Editing a minibinder against a Dyadobacter DUF86 protein

The target is a DUF86 domain-containing protein from Dyadobacter, and the sequence used may be a single domain of it. The site is a mostly helical surface with adjoining loops, mixing hydrophobic and charged side chains.

Target sequence: MKNNLGDPERLAHILEAIENIEMFLQNMDFAEFEISKLHLSATERQLEIIGEATASISSDTKLKFPEIEWQPIKRFRNIIAHEYFGVSTQILWGVVRKELPTLKLQIQNAIDHLNR

Starting binder, 71 residues: MELEFRFGGEWITVEDFENYSPSILGFALLILEAAYRDAVRTGDEDAQRRLEAAIQRAMRRSDEYWARRAQ

The predicted pose of the binder on its target:
Amino acid sequence: MKNNLGDPERLAHILEAIENIEMFLQNMDFAEFEISKLHLSATERQLEIIGEATASISSDTKLKFPEIEWQPIKRFRNIIAHEYFGVSTQILWGVVRKELPTLKLQIQNAIDHLNR
Amino acid sequence: MELEFRFGGEWITVEDFENYSPSILGFALLILEAAYRDAVRTGDEDAQRRLEAAIQRAMRRSDEYWARRAQ
């Protein structure tokens, strides 16, 4: 049974993984990303970490931050664990460049709330 | 009625994705595309059709959302 005492650390792991992706893709465009097995694999690994940390966060904490869409992130982790090959590089790029910035702010707000 | 299929060790319903915020639809699209490829692999034509429709709707919602933000 998961308890919420470790949730601030789990949120910090999500934030760190988002920051790693930002660092990996610094000064990179889609054309470079699309053909780089190194950056594709590194990005996918960080998204996997985000999904695993999300799955470990307690229901109590998830209820406190309903603006965060926990379910699609958790479901993504289940897919990666079983059938992650064949993922569109264009959709992946959209996730990391368009959607992760919003998630980052939401996660940061949650960390700040829990820390006071 | 509601399309349910087993993928990645869990039951997935296509209609669940209709309610996600457009700001997170990329994660949903990754899931839906993986499920679509599995439906093609297994020859499930009904799942293929419903998943393709769901993917197209999610792509339109996502494109519209980000276009407004880009101005």
């Amino acid at each position: 049974m998961k308890n919420n005492l470790g949730d601030p650390e789990r949120l910090a792991h999500i934030l760190e993984a988002i920051e790693n992706i930002e660092m990996f893709l610094q000064n990179m465009d889609f054309a470079e990303f699309e053909i780089s097995k190194l950056h594709l694999s590194a990005t996918e690994r960080q998204l996997e970490i985000i999904g695993e940390a999300t799955a470990s966060i307690s229901s109590d904490t998830k209820l406190k931050f309903p603006e965060i869409e926990w379910q699609p992130i958790k479901r993504f982790r289940n897919i990666i664990a079983h059938e992650y090959f064949g993922v569109s590089t264009q959709i992946l790029w959209g996730v990391v460049r368009k959607e992760l910035p919003t998630l980052k702010l939401q996660i940061q707000n949650a960390i700040d709330h829990l820390n006071r | 009625m509601e399309l349910e299929f087993r993928f990645g060790g869990e039951w997935i319903t296509v209609e669940d994705f209709e309610n996600y915020s457009p700001s997170i639809l990329g994660f949903a699209l990754l899931i839906l595309e993986a499920a679509y490829r599995d439906a093609v692999r297994t020859g499930d034509e009904d799942a293929q059709r419903r998943l393709e429709a769901a993917i197209q709707r999610a792509m339109r919602r996502s494109d519209e959302y980000w276009a407004r933000r880009a101005q």

All structures and changes in binding described here are computed predictions, and none has been confirmed by measurement. Each round edits the template, meaning the best binder so far, and is judged against it. The starting binder is the first template, and it reaches the site through two strands, a short first helix, a loop, a second helix and one residue of a third.

1. What does G8A+S62R do? Predicted binding is about the same, so the template stays. In the binder's loop between the strands, G8 only grazes target N78, while alanine's methyl group rests on target I79 and H82. R62, in the third helix, brushes target I91 and E99, where serine had no steady contact. These additions bring no net gain.

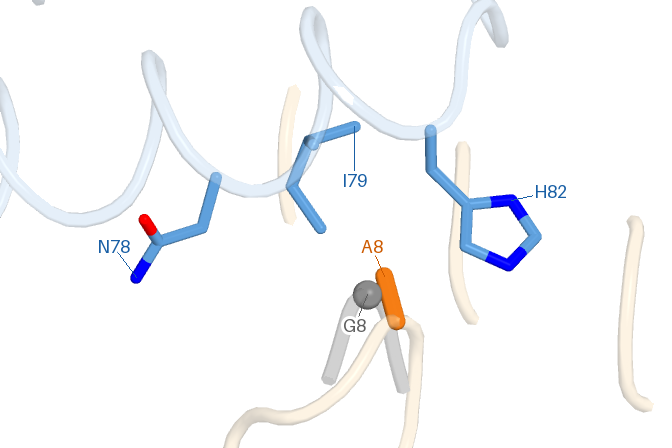
G8A beside target N78, I79 and H82, with the old side chain gray, the new one orange and target residues blue. The close-ups each come from a single predicted structure, whose polar contacts are dashed; a bond that most other predictions lack is treated as absent in the text.

2. How does G8A+S23A fare? The model sees little change in binding, and the template stands. A8 again meets target I79 and H82. Loop position 23 skims target E99 as either serine or alanine, so its hydroxyl seems to matter little here.

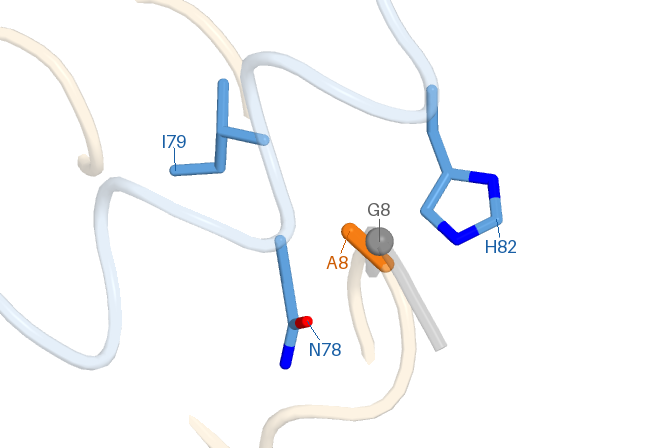
G8A with target N78, I79 and H82.

3. What follows from Y20F+E33P? The variant is far less likely to bind, by the model, and is dropped. It cannot be placed reliably on the target. Phenylalanine lacks the hydroxyl that probably lets binder loop residue Y20 hydrogen-bond to target R75. Proline may distort the second helix where E33 lay against target I91. Either edit could be responsible.

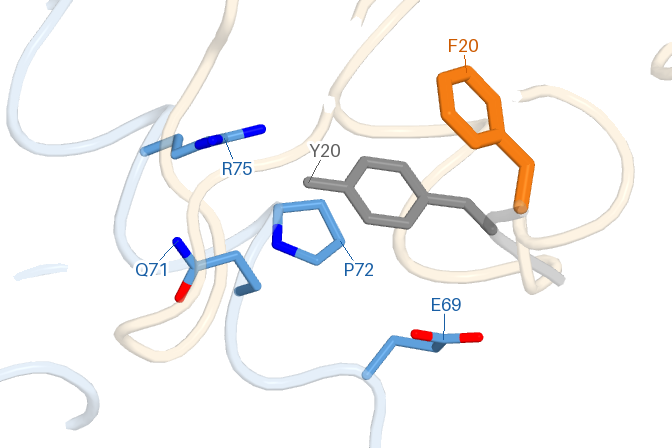
Y20F, laid onto the template's pose, with target E69, Q71, P72 and R75.

4. What about R6D+F27M+A28N? This is a large predicted loss, and the template stays. No dependable complex emerges. Binder F27, in the second helix, had filled a hydrophobic patch of target L47, I73, F76, V95 and L100. Neither its neighbor A28 nor R6 in the first strand had steady contacts, but the three edits cannot be separated here.

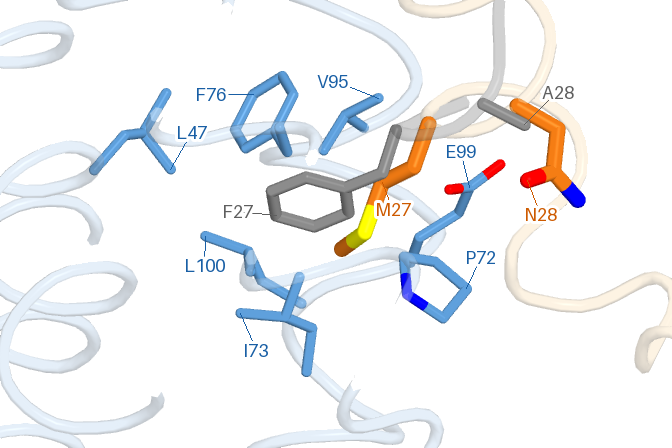
F27M and A28N with target L47, I73, F76, V95 and L100.

5. How does E10Y+L25Y compare? It is predicted to bind worse and is set aside. In the binder's second strand, E10 gives up its salt bridge to target R75, and tyrosine leans on target N78 instead. At the start of the second helix, Y25 lacks L25's backbone hydrogen bond to target E99. Ring packing apparently does not repay these polar links.

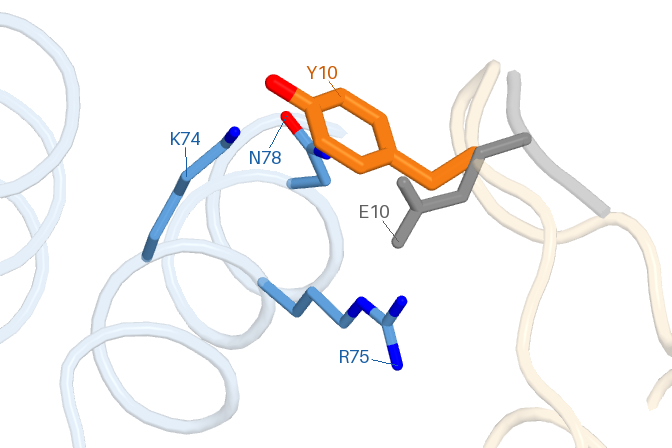
E10Y with target K74, R75 and N78.

6. What is the effect of F27M+D38Q? It is predicted to improve binding and becomes the template. M27 keeps target I73, F76 and V95, lets go of L47 and L100, and adds a backbone hydrogen bond to target E99. Binder R37 gains a salt bridge to target E83. Flexible methionine may let the second helix settle better. Position 38 in that helix makes no steady contact either way, though removing its charge could also help.

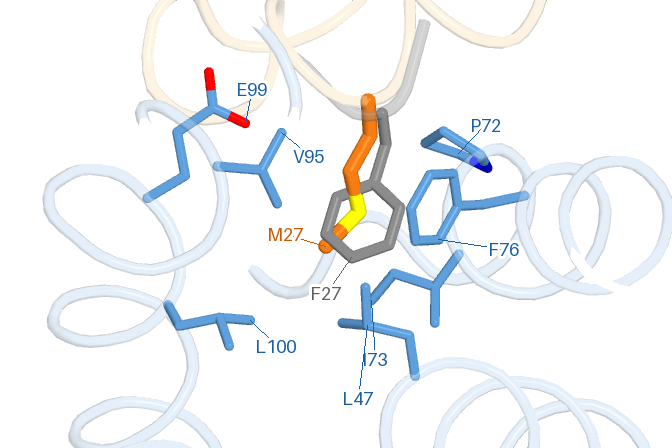
F27M with target L47, I73, F76, V95, E99 and L100.

7. What happens with I24M+A28N? The pair is predicted to bind far more weakly and is discarded. Binder loop residue 24 trades target P72 for I73, while N28 now presses on P72, and binder I31 loses target F76. A28N appears in round 4's large loss too, suggesting that a larger, polar side chain fits poorly here.

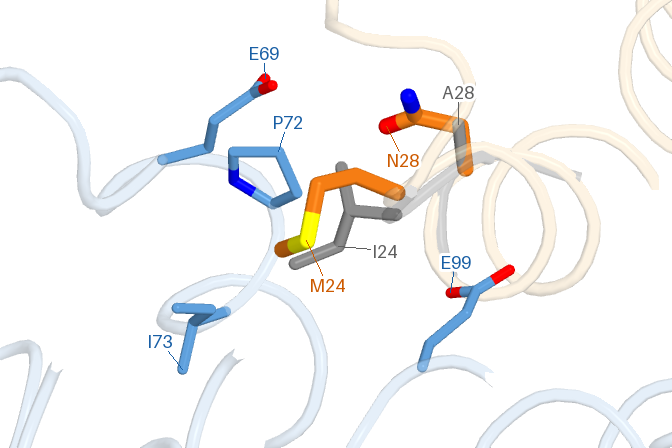
I24M and A28N with target E69, P72, I73 and E99.

8. Where does E10D+I24E lead? It leads to a large predicted loss, leaving the template unchanged. The model finds no convincing placement. Aspartate shortens the binder side chain that reached target R75. Glutamate puts a negative charge where I24 lay on target P72 and E69, and may be repelled by the latter.

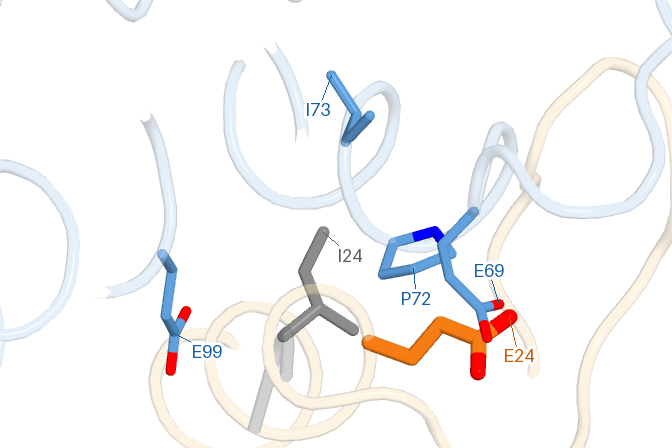
I24E, laid onto the template's pose, with target E69, P72, I73 and E99.

9. What does L30F+I31F bring? Binding is predicted to be worse, so neither edit is kept. In the binder's second helix, F30 gains target I79 and I80 but loses L92. F31 keeps only I79, giving up target R75 and F76. Binder Y20 and S21 also lose their hydrogen bonds, so the two rings may be shifting the binder out of position.

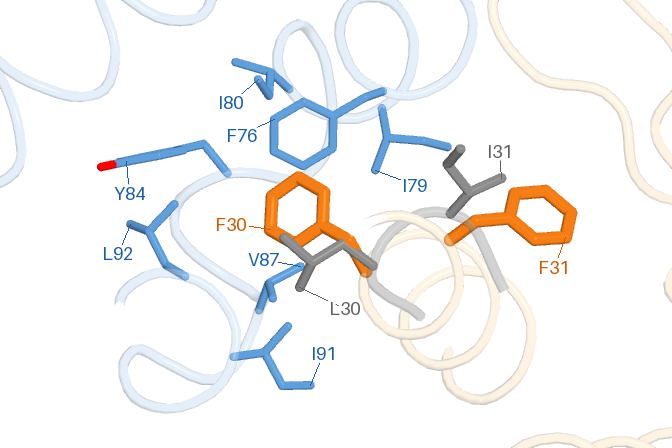
L30F and I31F with target F76, I79, I80, V87, I91 and L92.

10. How does E10D+S23P turn out? It is far less likely to bind, by the model, and is rejected. Binder D10 loses the salt bridge to target R75 and only just reaches target N78. P23 sits on target T102 but may constrain the binder's loop. Both E10D variants fare badly, which suggests that glutamate's length matters as well as its charge.

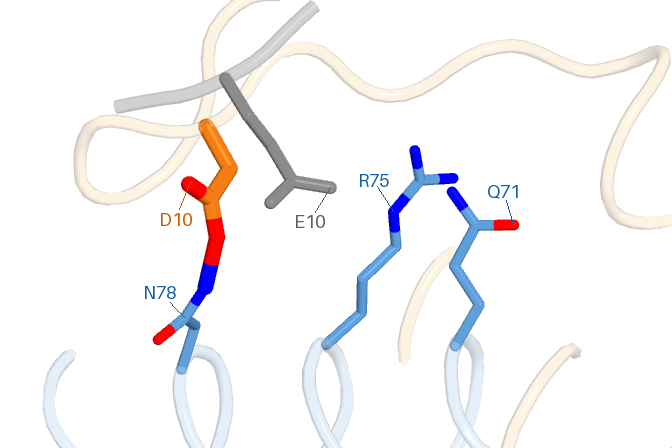
E10D with target Q71, R75 and N78.

11. What comes of F7V+L29I+S62R? The variant is predicted to bind more tightly and becomes the template. V7, in the binder's first strand, still meets target I79, and I29, in the second helix, still meets target I91. R62 makes the same glancing contacts as in round 1. Elsewhere, binder E10 gains a hydrogen bond to target Q71 and binder S23 settles on target T102. These shifts do not show which edit helps.

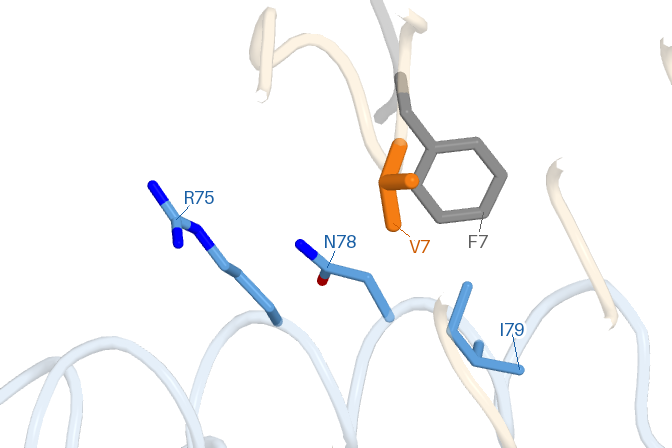
F7V with target R75, N78 and I79.

12. What does E33R+R41Q do? It is predicted to impair binding severely, and the template stays. No reliable pose is found. Both edits lie in the binder's second helix. Glutamine cannot reproduce R41's salt bridge to target E83, and arginine reverses the charge of E33, which only skirted target S88 and I91. The lost bridge is one plausible cause.

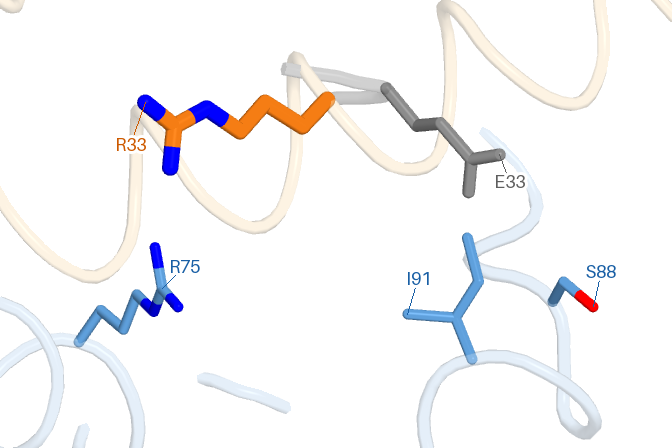
E33R with target R75, S88 and I91.

13. How does E33L+R62L fare? It is predicted to bind much worse and is dropped. Binder L33 has no steady contact, while L62 grazes target I91 and E99 just as arginine did. The contacts explain little. Swapping two exposed charges for hydrophobic groups may instead unsettle the binder itself.

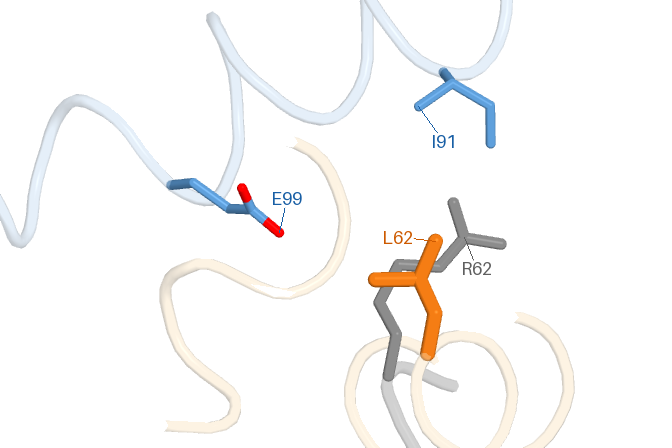
R62L with target I91 and E99.

14. What follows from G8A+D16E? This is a predicted gain, and the variant becomes the template. In the binder's first helix, the longer E16 keeps the salt bridge to target R75 and also lies against that side chain. A8 rests on target N78. Binder E10 adds a salt bridge to target K74 and a hydrogen bond to N78, although it loses Q71 and binder Y20 loses its bond to R75. G8A brought no net gain in rounds 1 and 2, which points toward D16E, but the template has changed since then.

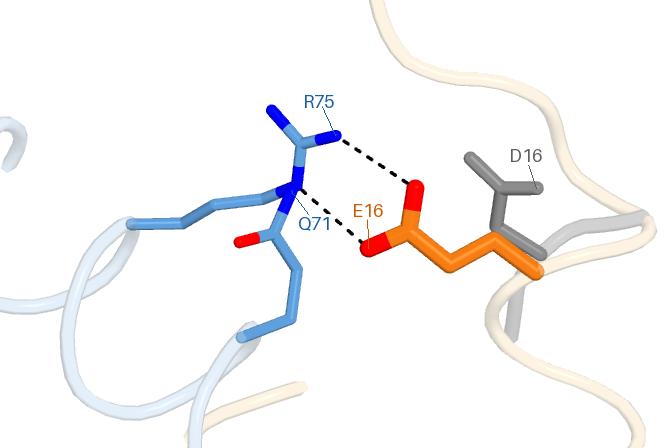
D16E with target Q71 and R75.

15. What about R6D+R37N? The pair is less likely to bind, by the model, and is not kept. Binder position 6 still has no steady contact. N37 preserves the hydrogen bond to the backbone of target G86 but loses arginine's packing there and its salt bridge to target E83. A long, positive side chain seems better suited to this target loop.

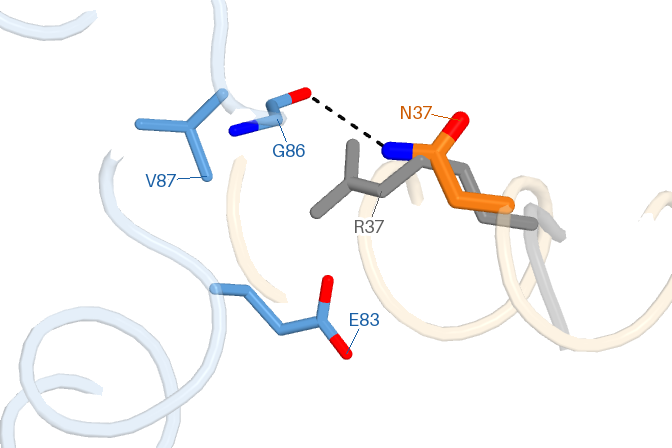
R37N with target E83, G86 and V87.

16. How does W11R+I24M compare? It is predicted to bind more weakly, so the template holds. Position 11, in the binder's second strand, keeps its backbone hydrogen bond to target R75, though arginine adds positive charge nearby. M24 loses target P72, as in round 7. Binder I31 loses P72 as well, and binder L25 no longer bonds to target E99.

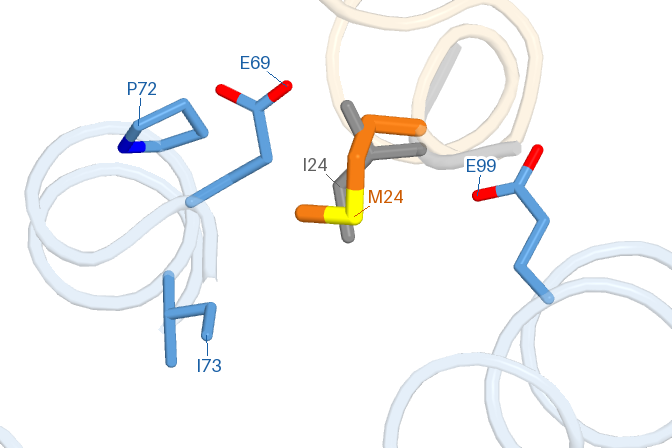
I24M with target E69, P72, I73 and E99.

17. What is the effect of P22G+S23A+I24M? It is predicted to impair binding and is set aside. In the binder's loop, G22 has no steady contact and A23 loosens its hold on target T102. M24 again leaves target P72, now reaching E99, T102 and L103, while binder S21 loses its backbone hydrogen bond to target E69. Touching more residues need not mean a better fit.

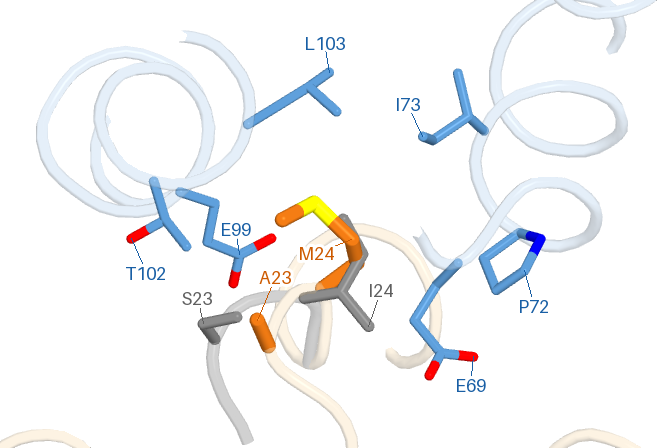
I24M and S23A with target E69, P72, E99, T102 and L103.

18. What happens with P22G+S23A? Predicted binding is essentially unchanged, and the template stays. Binder A23 rests on target T102 as serine did, and G22 just brushes target E99. This variant differs from round 17 only at position 24, so that round's loss traces to I24M. Branched isoleucine probably fits against target P72 better than methionine does.

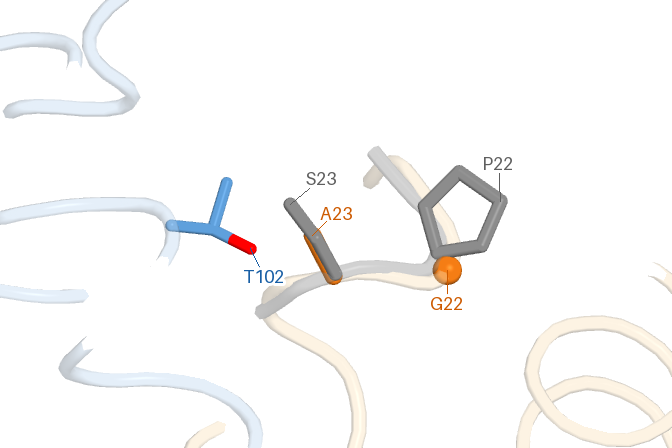
S23A and P22G with target T102.

19. What does M27I+I31F bring? The result is a large predicted loss, and the variant is discarded. Binder I27 trades target I73 for P72, while F31 trades target P72 for I79. Binder I12 and E16 both stop packing against target R75. I31F also features in round 9's loss, so a ring may be too bulky here, though a branched residue at 27 could share the blame.

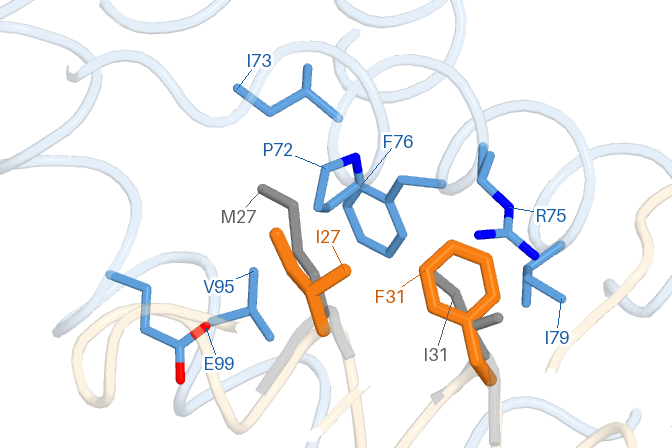
M27I and I31F with target P72, I73, R75, F76, I79 and V95.

The best design overall is the template from round 14, carrying F7V+G8A+D16E+F27M+L29I+D38Q+S62R. It is predicted to bind far better than the starting binder, and its interface is modelled with confidence.

Final binder: MELEFRVAGEWITVEEFENYSPSILGMAILILEAAYRQAVRTGDEDAQRRLEAAIQRAMRRRDEYWARRAQ

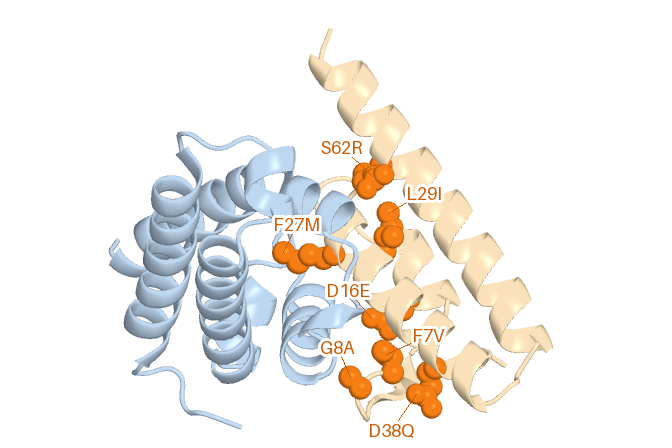
The whole final complex, with the target pale blue, the binder pale orange and side chains that differ from the start as orange spheres.

The predictions favor a hydrophobic center of moderate bulk. Binder M27 covers target I73, F76 and V95, while binder I29, L30 and I31 span target P72, F76, I91 and L92. Binder position 24 does best as isoleucine, against target E69 and P72. Backbone hydrogen bonds run from binder residues 25 to 27 to target E99, and from binder S21 to target E69.

Around that center, the predictions favor long side chains of complementary charge: binder E10 and E16 for target R75, with E10 also reaching K74, and binder R37 and R41 for target E83. Binder positions 22 and 23 tolerate small substitutes.

The model argues against methionine at binder position 24. With less certainty, since these edits came with others, it also disfavors glutamate at 24, aspartate or tyrosine at 10, asparagine at 28, rings at 30 and 31, and replacing Y20, E33 or either arginine that pairs with target E83.